The target is the crossover junction endodeoxyribonuclease RuvC from a Rhodothermaceae bacterium.

Target sequence: MRILGIDPGSSQTGYGVIDADNRVHGYGVVALTGDHMLRIQTIYHEVTRLVTQLKPNTCAIEMPVYGSNPQAMLKLGRAQAAAMLAILNQGLSVAQYTPKTVKRSVTGNGNASKEQVAYMVSSLLKFEGLNEGVPHDASDALAVAFCHKERELTGKKSDQPRYSGWAAFVRENPDRVIEGK

Starting minibinder: GDEDYERVVDFLQNLSPADRREVVDLGFRLSDSAFDVFMRFMRARKISSREELAAVRFFLRRLLEAQRQ

Here is the predicted structure of the unmutated complex.
């Protein structure tokens, strides 16, 4: 089972594909050039190609959140719609996650910096066979895929956390955790 | 499930007393959200061996840094 994450941006669209075991099957960016209408068309065509080539079973995209610039928000919304339409036209559903939810899923902090997200993604995922370092330009898209995986593939079963935090875990296991027996 | 927590307990039990105290002390500084991320890391990498202590220590310190801001 493969999960595709998409991060539409103003100058590029990031993508990443992972499996349930956190193995990375592909990642990268689609460079966006030309005017806004050409960028929308490029996103649609390239996401269609990525779905056809990488054959994900489920897809997720990062939602735009408000900024102080309404024109930038409109452009981002159109870019996201093009990516979503490409996925939908391939017969797949698309889940949406806020940047805060995505950041929290990989770092524990919904306000984490891009550098912190990139580091955590590189630590949580397995890049075996790719011979690449930390994938800075695709980190947000890989984080989207990871977030979706944790919410849909892991959390749907009766796999609720047994402990709400470290203190609870230690308190319920003092002999084994603190004393080592 | 419970296998994930047992794997973490096995990891801790196989550490020296000093190393176990260090990891446990770092863990007490984690928020609940950060603890969830730590458990995801341990599960995804199937960490149970003391040979992986350096990776676990490094991940915990970075996780604490992300938690601050």
């Amino acid at each position: 089972m493969r999960i595709l994450g998409i991060d539409p941006g103003s100058s590029q669209t990031g993508y990443g594909v992972i499996d349930a075991d956190n193995r990375v099957h592909g990642y990268g960016v689609v460079a966006l050039t030309g005017d806004h209408m050409l960028r929308i068309q490029t996103i649609y065509h390239e996401v269609t190609r990525l779905v056809t080539q990488l054959k994900p079973n489920t897809c997720a995209i990062e939602m735009p959140v408000y900024g102080s610039n309404p024109q930038a928000m409109l452009k981002l919304g159109r870019a996201q719609a093009a990516a979503m339409l490409a996925i939908l036209n391939q017969g797949l559903s698309v889940a949406q996650y806020t940047p805060k939810t995505v950041k929290r899923s990989v770092t524990g902090n919904g306000n984490a910096s891009k550098e912190q997200v990139a580091y955590m993604v590189s630590s949580l995922l397995k890049f075996e066979g790719l011979n690449e370092g930390v994938p800075h330009d695709a980190s947000d898209a890989l984080a989207v895929a990871f977030c979706h995986k944790e919410r849909e593939l892991t959390g749907k079963k009766s796999d609720q956390p047994r402990y709400s935090g470290w203190a609870a875990f230690v308190r319920e296991n003092p002999d084994r955790v603190i004393e080592g027996k | 499930g419970d296998e994930d927590y047992e794997r973490v307990v096995d990891f801790l039990q196989n550490l020296s007393p000093a190393d176990r105290r260090e990891v446990v002390d770092l863990g007490f500084r984690l928020s609940d959200s950060a603890f969830d991320v730590f458990m995801r890391f341990m599960r995804a990498r199937k960490i149970s061996s003391r040979e992986e202590l350096a990776a676990v220590r490094f991940f915990l310190r970075r996780l604490l840094e992300a938690q601050r801001q």

All structures and binding effects here are computed by a model, not measured.

## Trial 1: Y5F/A66R

In binder helix 1, Tyr5 hydrogen-bonds to the backbone of target Arg162 and lies against Arg162, Tyr163 and Phe169. In helix 4, Ala66 touches target Gln116, and its backbone bonds to Asn109. For Y5F/A66R, the model expects binding to fall sharply. No reliable pose emerges, so the cause could be the missing hydroxyl, the bulky arginine or both.

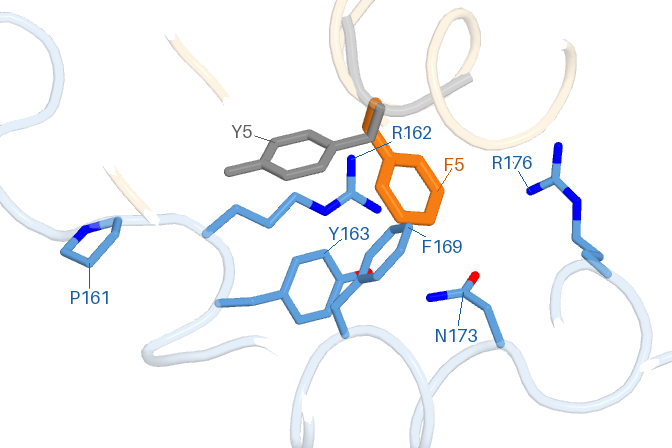
Y5F near target Arg162, Tyr163 and Phe169, with the old side chain gray, the new one orange and target residues blue. Throughout, dashed lines are the polar contacts of just the one model drawn; only those that persist from model to model count as bonds in the text.

## Trial 2: V24M/F59Y

The backbone of Val24, in binder helix 2, hydrogen-bonds to target Trp166, while Phe59 in helix 4 rests on target Met120, Ser123 and Leu124. Relative to the parent, still the starting design, V24M/F59Y makes the predicted interaction weaker. The model cannot place this variant confidently. Both swaps add bulk, so crowding is one possible cause.

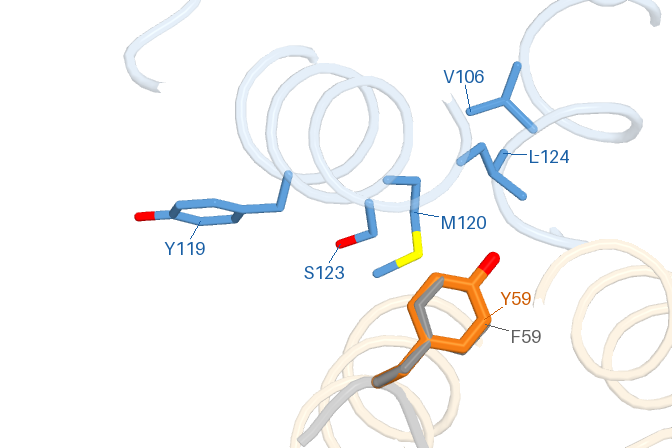
F59Y beside target Met120, Ser123 and Leu124.

## Trial 3: F38L/F58W

Binder Phe38, in helix 3, contacts target Trp166, and Phe58, in helix 4, leans on target Tyr119. The double swap is predicted to spare affinity, and the parent stays. Leu38 still reaches target Trp166, while Trp58 only grazes target Tyr119 and Ser123. This suggests that neither phenylalanine is essential.

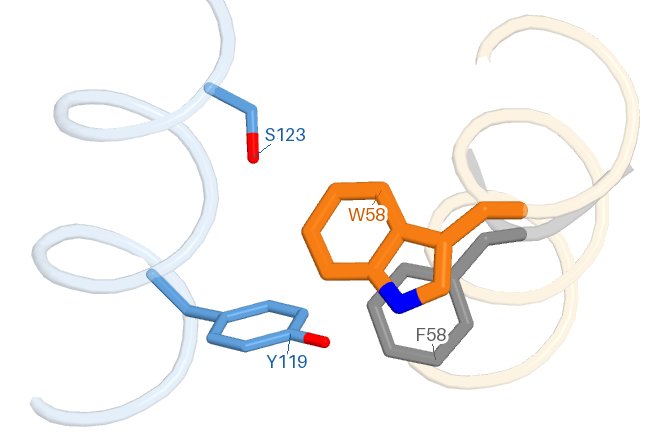
F58W with target Tyr119 and Ser123.

## Trial 4: Y5H/R20A

Binder Tyr5 bonds to target Arg162. Arg20, in binder helix 2, lies against target Val177 and Gly180 and hydrogen-bonds to the backbones of Ile178 and Glu179. With Y5H/R20A in place, the model has the target engaged worse than by the parent. The pose is uncertain, but alanine cannot replace arginine's side-chain bonds, and histidine may fall short of tyrosine's reach.

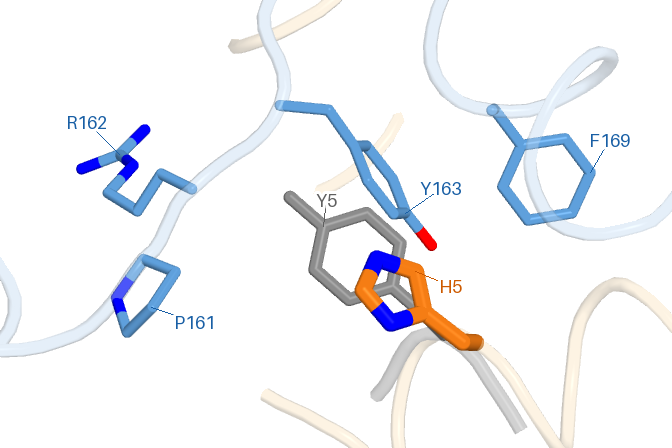
Y5H near target Arg162, Tyr163 and Phe169.

## Trial 5: Y5F

This swap removes only the hydroxyl through which binder Tyr5 bonds to target Arg162. The likely effect is that modelled binding gets weaker. Phe5 keeps target Tyr163 and Phe169 but loses Arg162, and binder Arg20 loses its bond to target Glu179. The ring alone seems insufficient, probably because the hydroxyl helps pin this target loop.

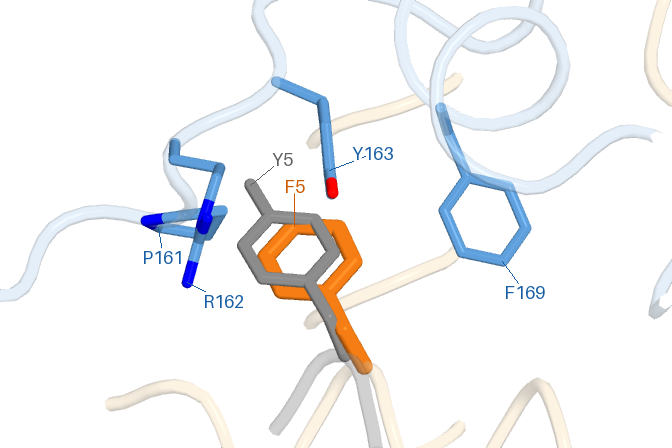
Y5F with target Pro161, Arg162, Tyr163 and Phe169.

## Trial 6: R20F/R40K

Binder Arg20 holds the target backbone at Ile178 and Glu179. Arg40, in helix 3, forms a salt bridge with target Glu150, touches Phe146 and bonds to the Ser105 backbone. Following R20F/R40K, the binder is expected to bind far more weakly. There is no trustworthy pose to inspect. Phenylalanine has no side-chain donors, and lysine keeps the charge without arginine's geometry, so either could be responsible.

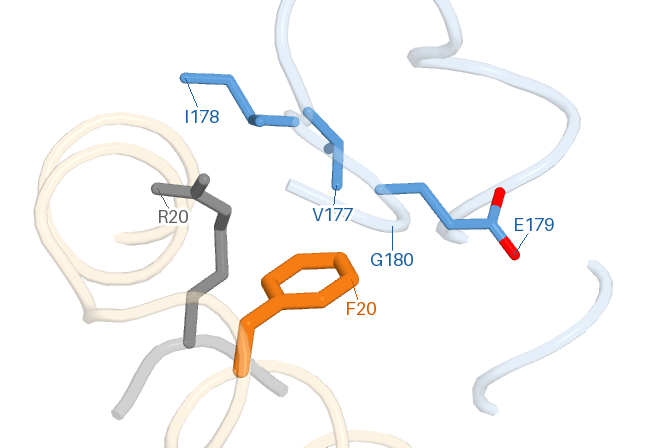
R20F beside target Val177, Ile178, Glu179 and Gly180.

## Trial 7: Y5F/E65R

Binder Tyr5 again gives up the hydroxyl that meets target Arg162, while Glu65 in helix 4, which only brushes target Gln116, reverses charge. For this pair, the model expects binding to fall. The binder's placement is unresolved. Y5F is unfavorable alone, and Arg65 apparently does not rescue it.

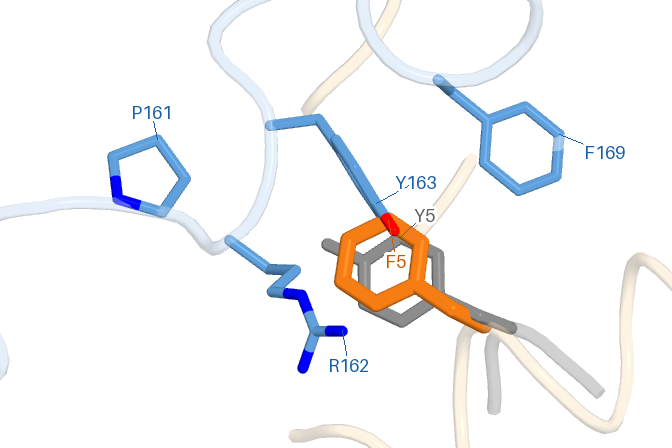
Y5F alongside target Arg162, Tyr163 and Phe169.

## Trial 8: F58E

An acidic side chain replaces binder Phe58, whose ring rests on target Tyr119. Relative to the parent, F58E makes the computed interaction much stronger, and this variant becomes the parent.

The contacts don't explain it: Glu58 hardly meets target Tyr119, and binder Ala44 and Ala66 lose contacts with target Lys126 and Gln116, respectively. Perhaps this position suits a water-friendly side chain better than a large aromatic one.

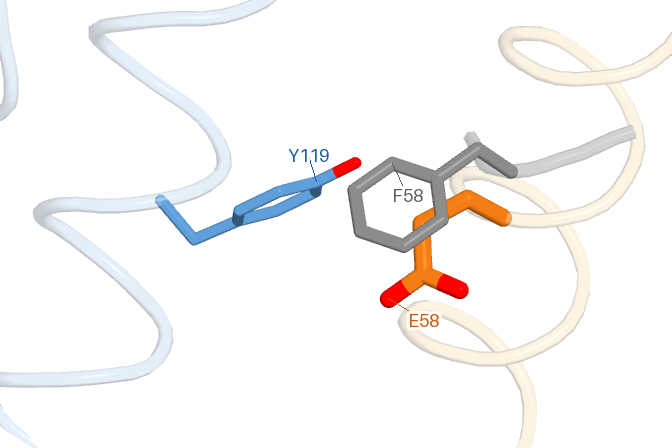
F58E next to target Tyr119.

## Trial 9: F28D/F59V

Binder Phe28, in helix 2, covers target Trp166, Ala167 and Val170, and Phe59 now sits on target Met120 and Ser123. F28D/F59V leaves predicted affinity about the same and is not kept. Asp28 only skims target Trp166, and Val59 retains target Met120. Binder Leu12 shifts onto target Trp166 and binder Asp32 bonds to target Ser164, which may offset the lost ring contacts.

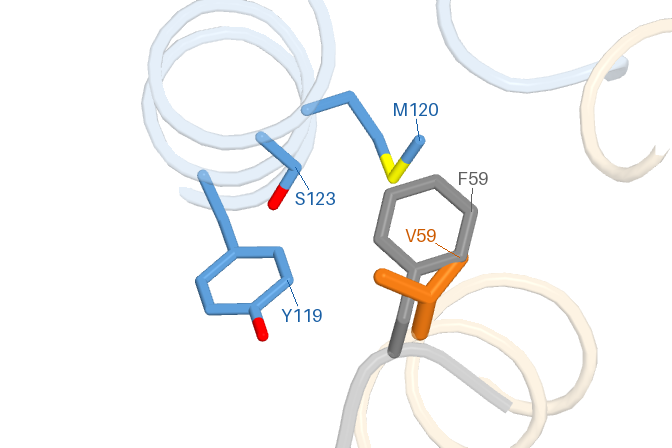
F59V with target Tyr119, Met120 and Ser123.

## Trial 10: R62G

Arg62, in binder helix 4, lies against target Tyr119. With R62G in place, the target is predicted to be engaged worse than by the parent. Gly62 makes only glancing contact with target Tyr119 and Met120. Binder Glu58 gains a backbone hydrogen bond with target Tyr119, but such gains may not cover the lost packing and glycine's low helix propensity.

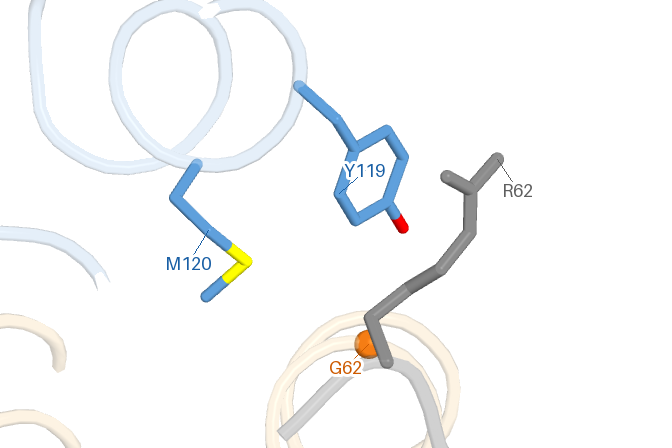
R62G near target Tyr119 and Met120.

## Trial 11: L63V/Q69L

Binder Leu63, in helix 4, contacts target Met120, and the terminal Gln69 brushes target Asn109, Asn111 and Ala112. The likely effect of L63V/Q69L is that modelled binding gets much weaker. Val63 still meets target Met120, Leu69 stays peripheral, and binder Arg45 loses its bond to the backbone of target Leu125. These modest changes hardly explain so large a drop, though valine's poorer fit in helices could contribute.

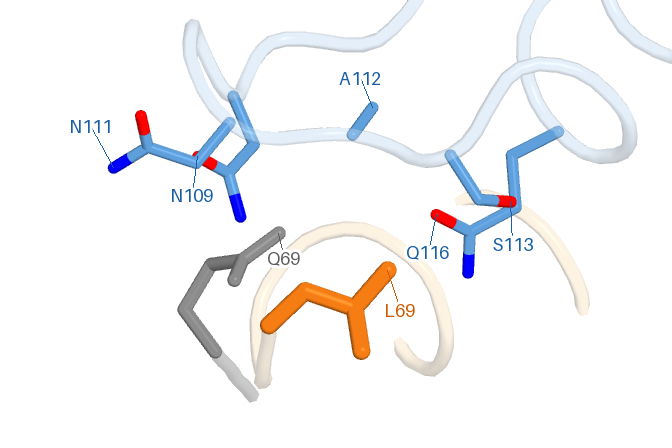
Q69L near target Asn109, Asn111, Ala112, Ser113 and Gln116.

## Trial 12: F59V

Binder Phe59, on target Met120 and Ser123, is now swapped alone. Following F59V, the binder is expected to bind about as strongly as before, so the parent stays. Val59 only lightly touches target Tyr119, Met120 and Ser123, while binder Leu63 picks up target Thr107. The ring appears dispensable here.

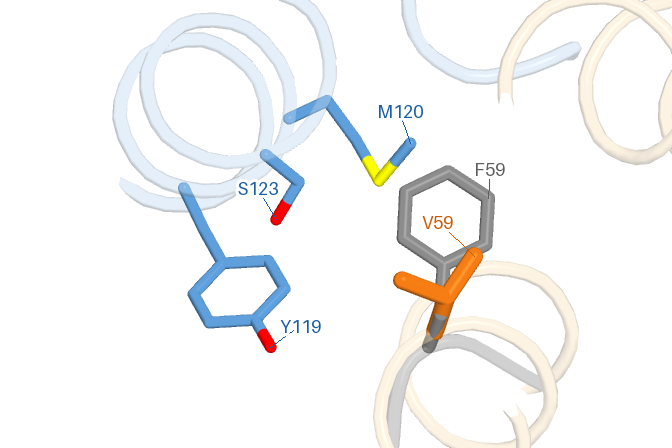
F59V facing target Tyr119, Met120 and Ser123.

## Trial 13: F59V/R62G

This trial shrinks both binder Phe59, on target Met120 and Ser123, and binder Arg62, on target Tyr119. For F59V/R62G, the model expects binding to rise, and both swaps join the parent.

Val59 now settles on target Ser123 and Leu124, while Gly62 makes little contact. In binder helix 3, Val37 and Phe41 gain target Leu124, and Ser33 bonds to the backbone of target Gly108. Alone, one swap is neutral and the other harmful, so the benefit belongs to the combination. Removing both large side chains may let the helices seat differently.

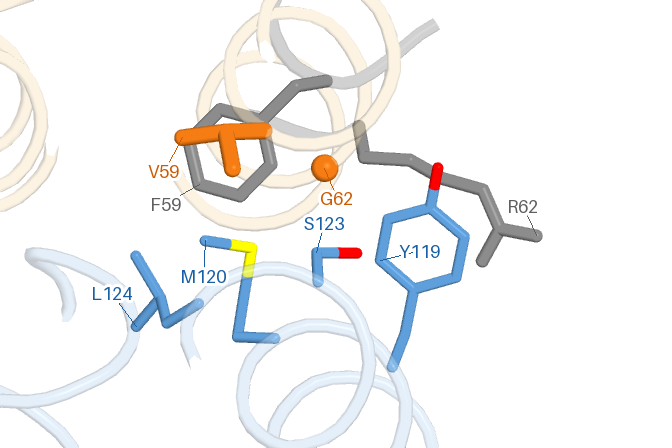
F59V/R62G with target Tyr119, Met120, Ser123 and Leu124.

## Trial 14: Y5F/E58F

In this parent, binder Tyr5 hydrogen-bonds to target Asn173 and touches Arg162, Tyr163 and Phe169. The backbone of binder Glu58 bonds to target Tyr119. Relative to the parent, Y5F/E58F makes the predicted interaction weaker. Phe58 keeps the backbone bond, whereas Phe5 loses its hydrogen bond and its contact with target Arg162. Earlier single swaps disfavor phenylalanine at each position, so both may contribute.

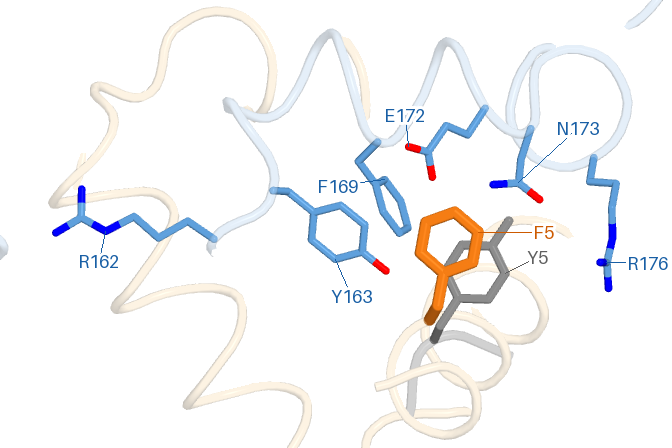
Y5F among target Arg162, Tyr163, Phe169 and Asn173.

## Trial 15: G27L/F28D

In binder helix 2, Gly27 scarcely reaches target Trp166, while Phe28 covers target Trp166, Ala167 and Val170. G27L/F28D boosts predicted affinity, and both swaps are kept.

Leu27 now presses against target Trp166, Asp28 hydrogen-bonds to it, and binder Val8 moves onto it from target Phe169. This plausibly suits tryptophan, which offers a broad nonpolar face and an NH donor. Neither swap is tested alone, so neither gets sole credit.

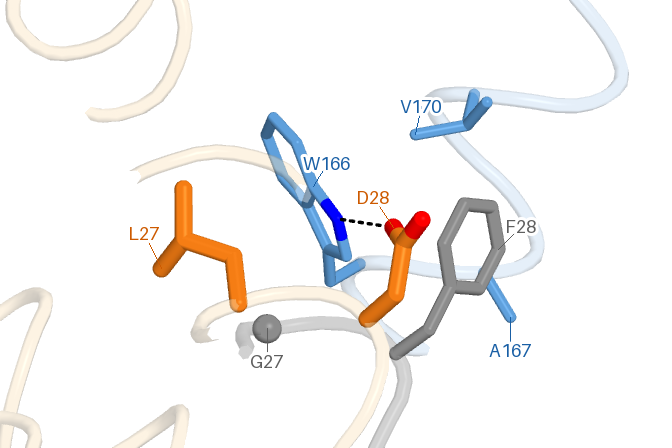
G27L/F28D beside target Trp166, Ala167 and Val170.

## What the predictions favor

The best design overall carries G27L/F28D/F58E/F59V/R62G. It has a confidently modelled interface and is predicted to bind far better than the start.

Final sequence: GDEDYERVVDFLQNLSPADRREVVDLLDRLSDSAFDVFMRFMRARKISSREELAAVREVLRGLLEAQRQ

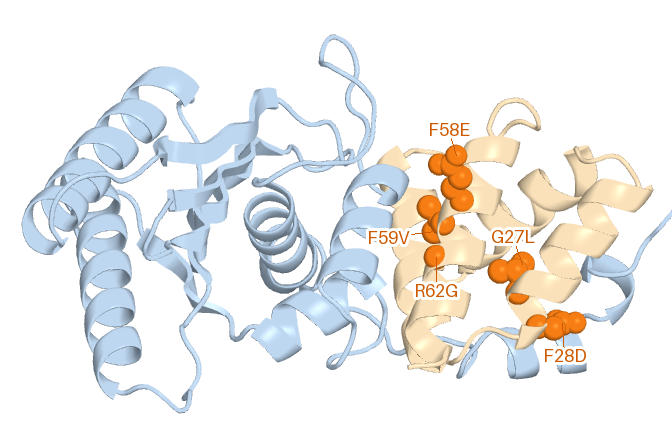
The final complex, with the target pale blue, the binder pale orange and side chains that differ from the start as orange spheres.

Around the target's C-terminal region, the predictions favor tyrosine at binder position 5. Its ring meets target Tyr163 and Phe169, and its hydroxyl finds a partner, finally the Gly165 backbone. Target Trp166 is best served by nonpolar binder residues (Val8, Leu27, Phe35) alongside an acceptor, Asp28.

The best design also keeps binder Arg20 bonded to the target backbone, and salt bridges from binder Asp2, Glu6 and Arg40 to target Arg162, Arg176 and Glu150, respectively, though none is tested singly.

Along the target helix bearing Tyr119, Met120 and Leu124, the predictions favor less bulk on the binder: glutamate at 58 and valine at 59 paired with glycine at 62, with Val37, Phe41 and Leu63 supplying nonpolar contact.

They argue against removing the binder's Tyr5 hydroxyl, keeping phenylalanine at 58, or introducing Gly62 while Phe59 remains. The pairs Y5F/A66R, R20F/R40K and L63V/Q69L bring the largest predicted losses.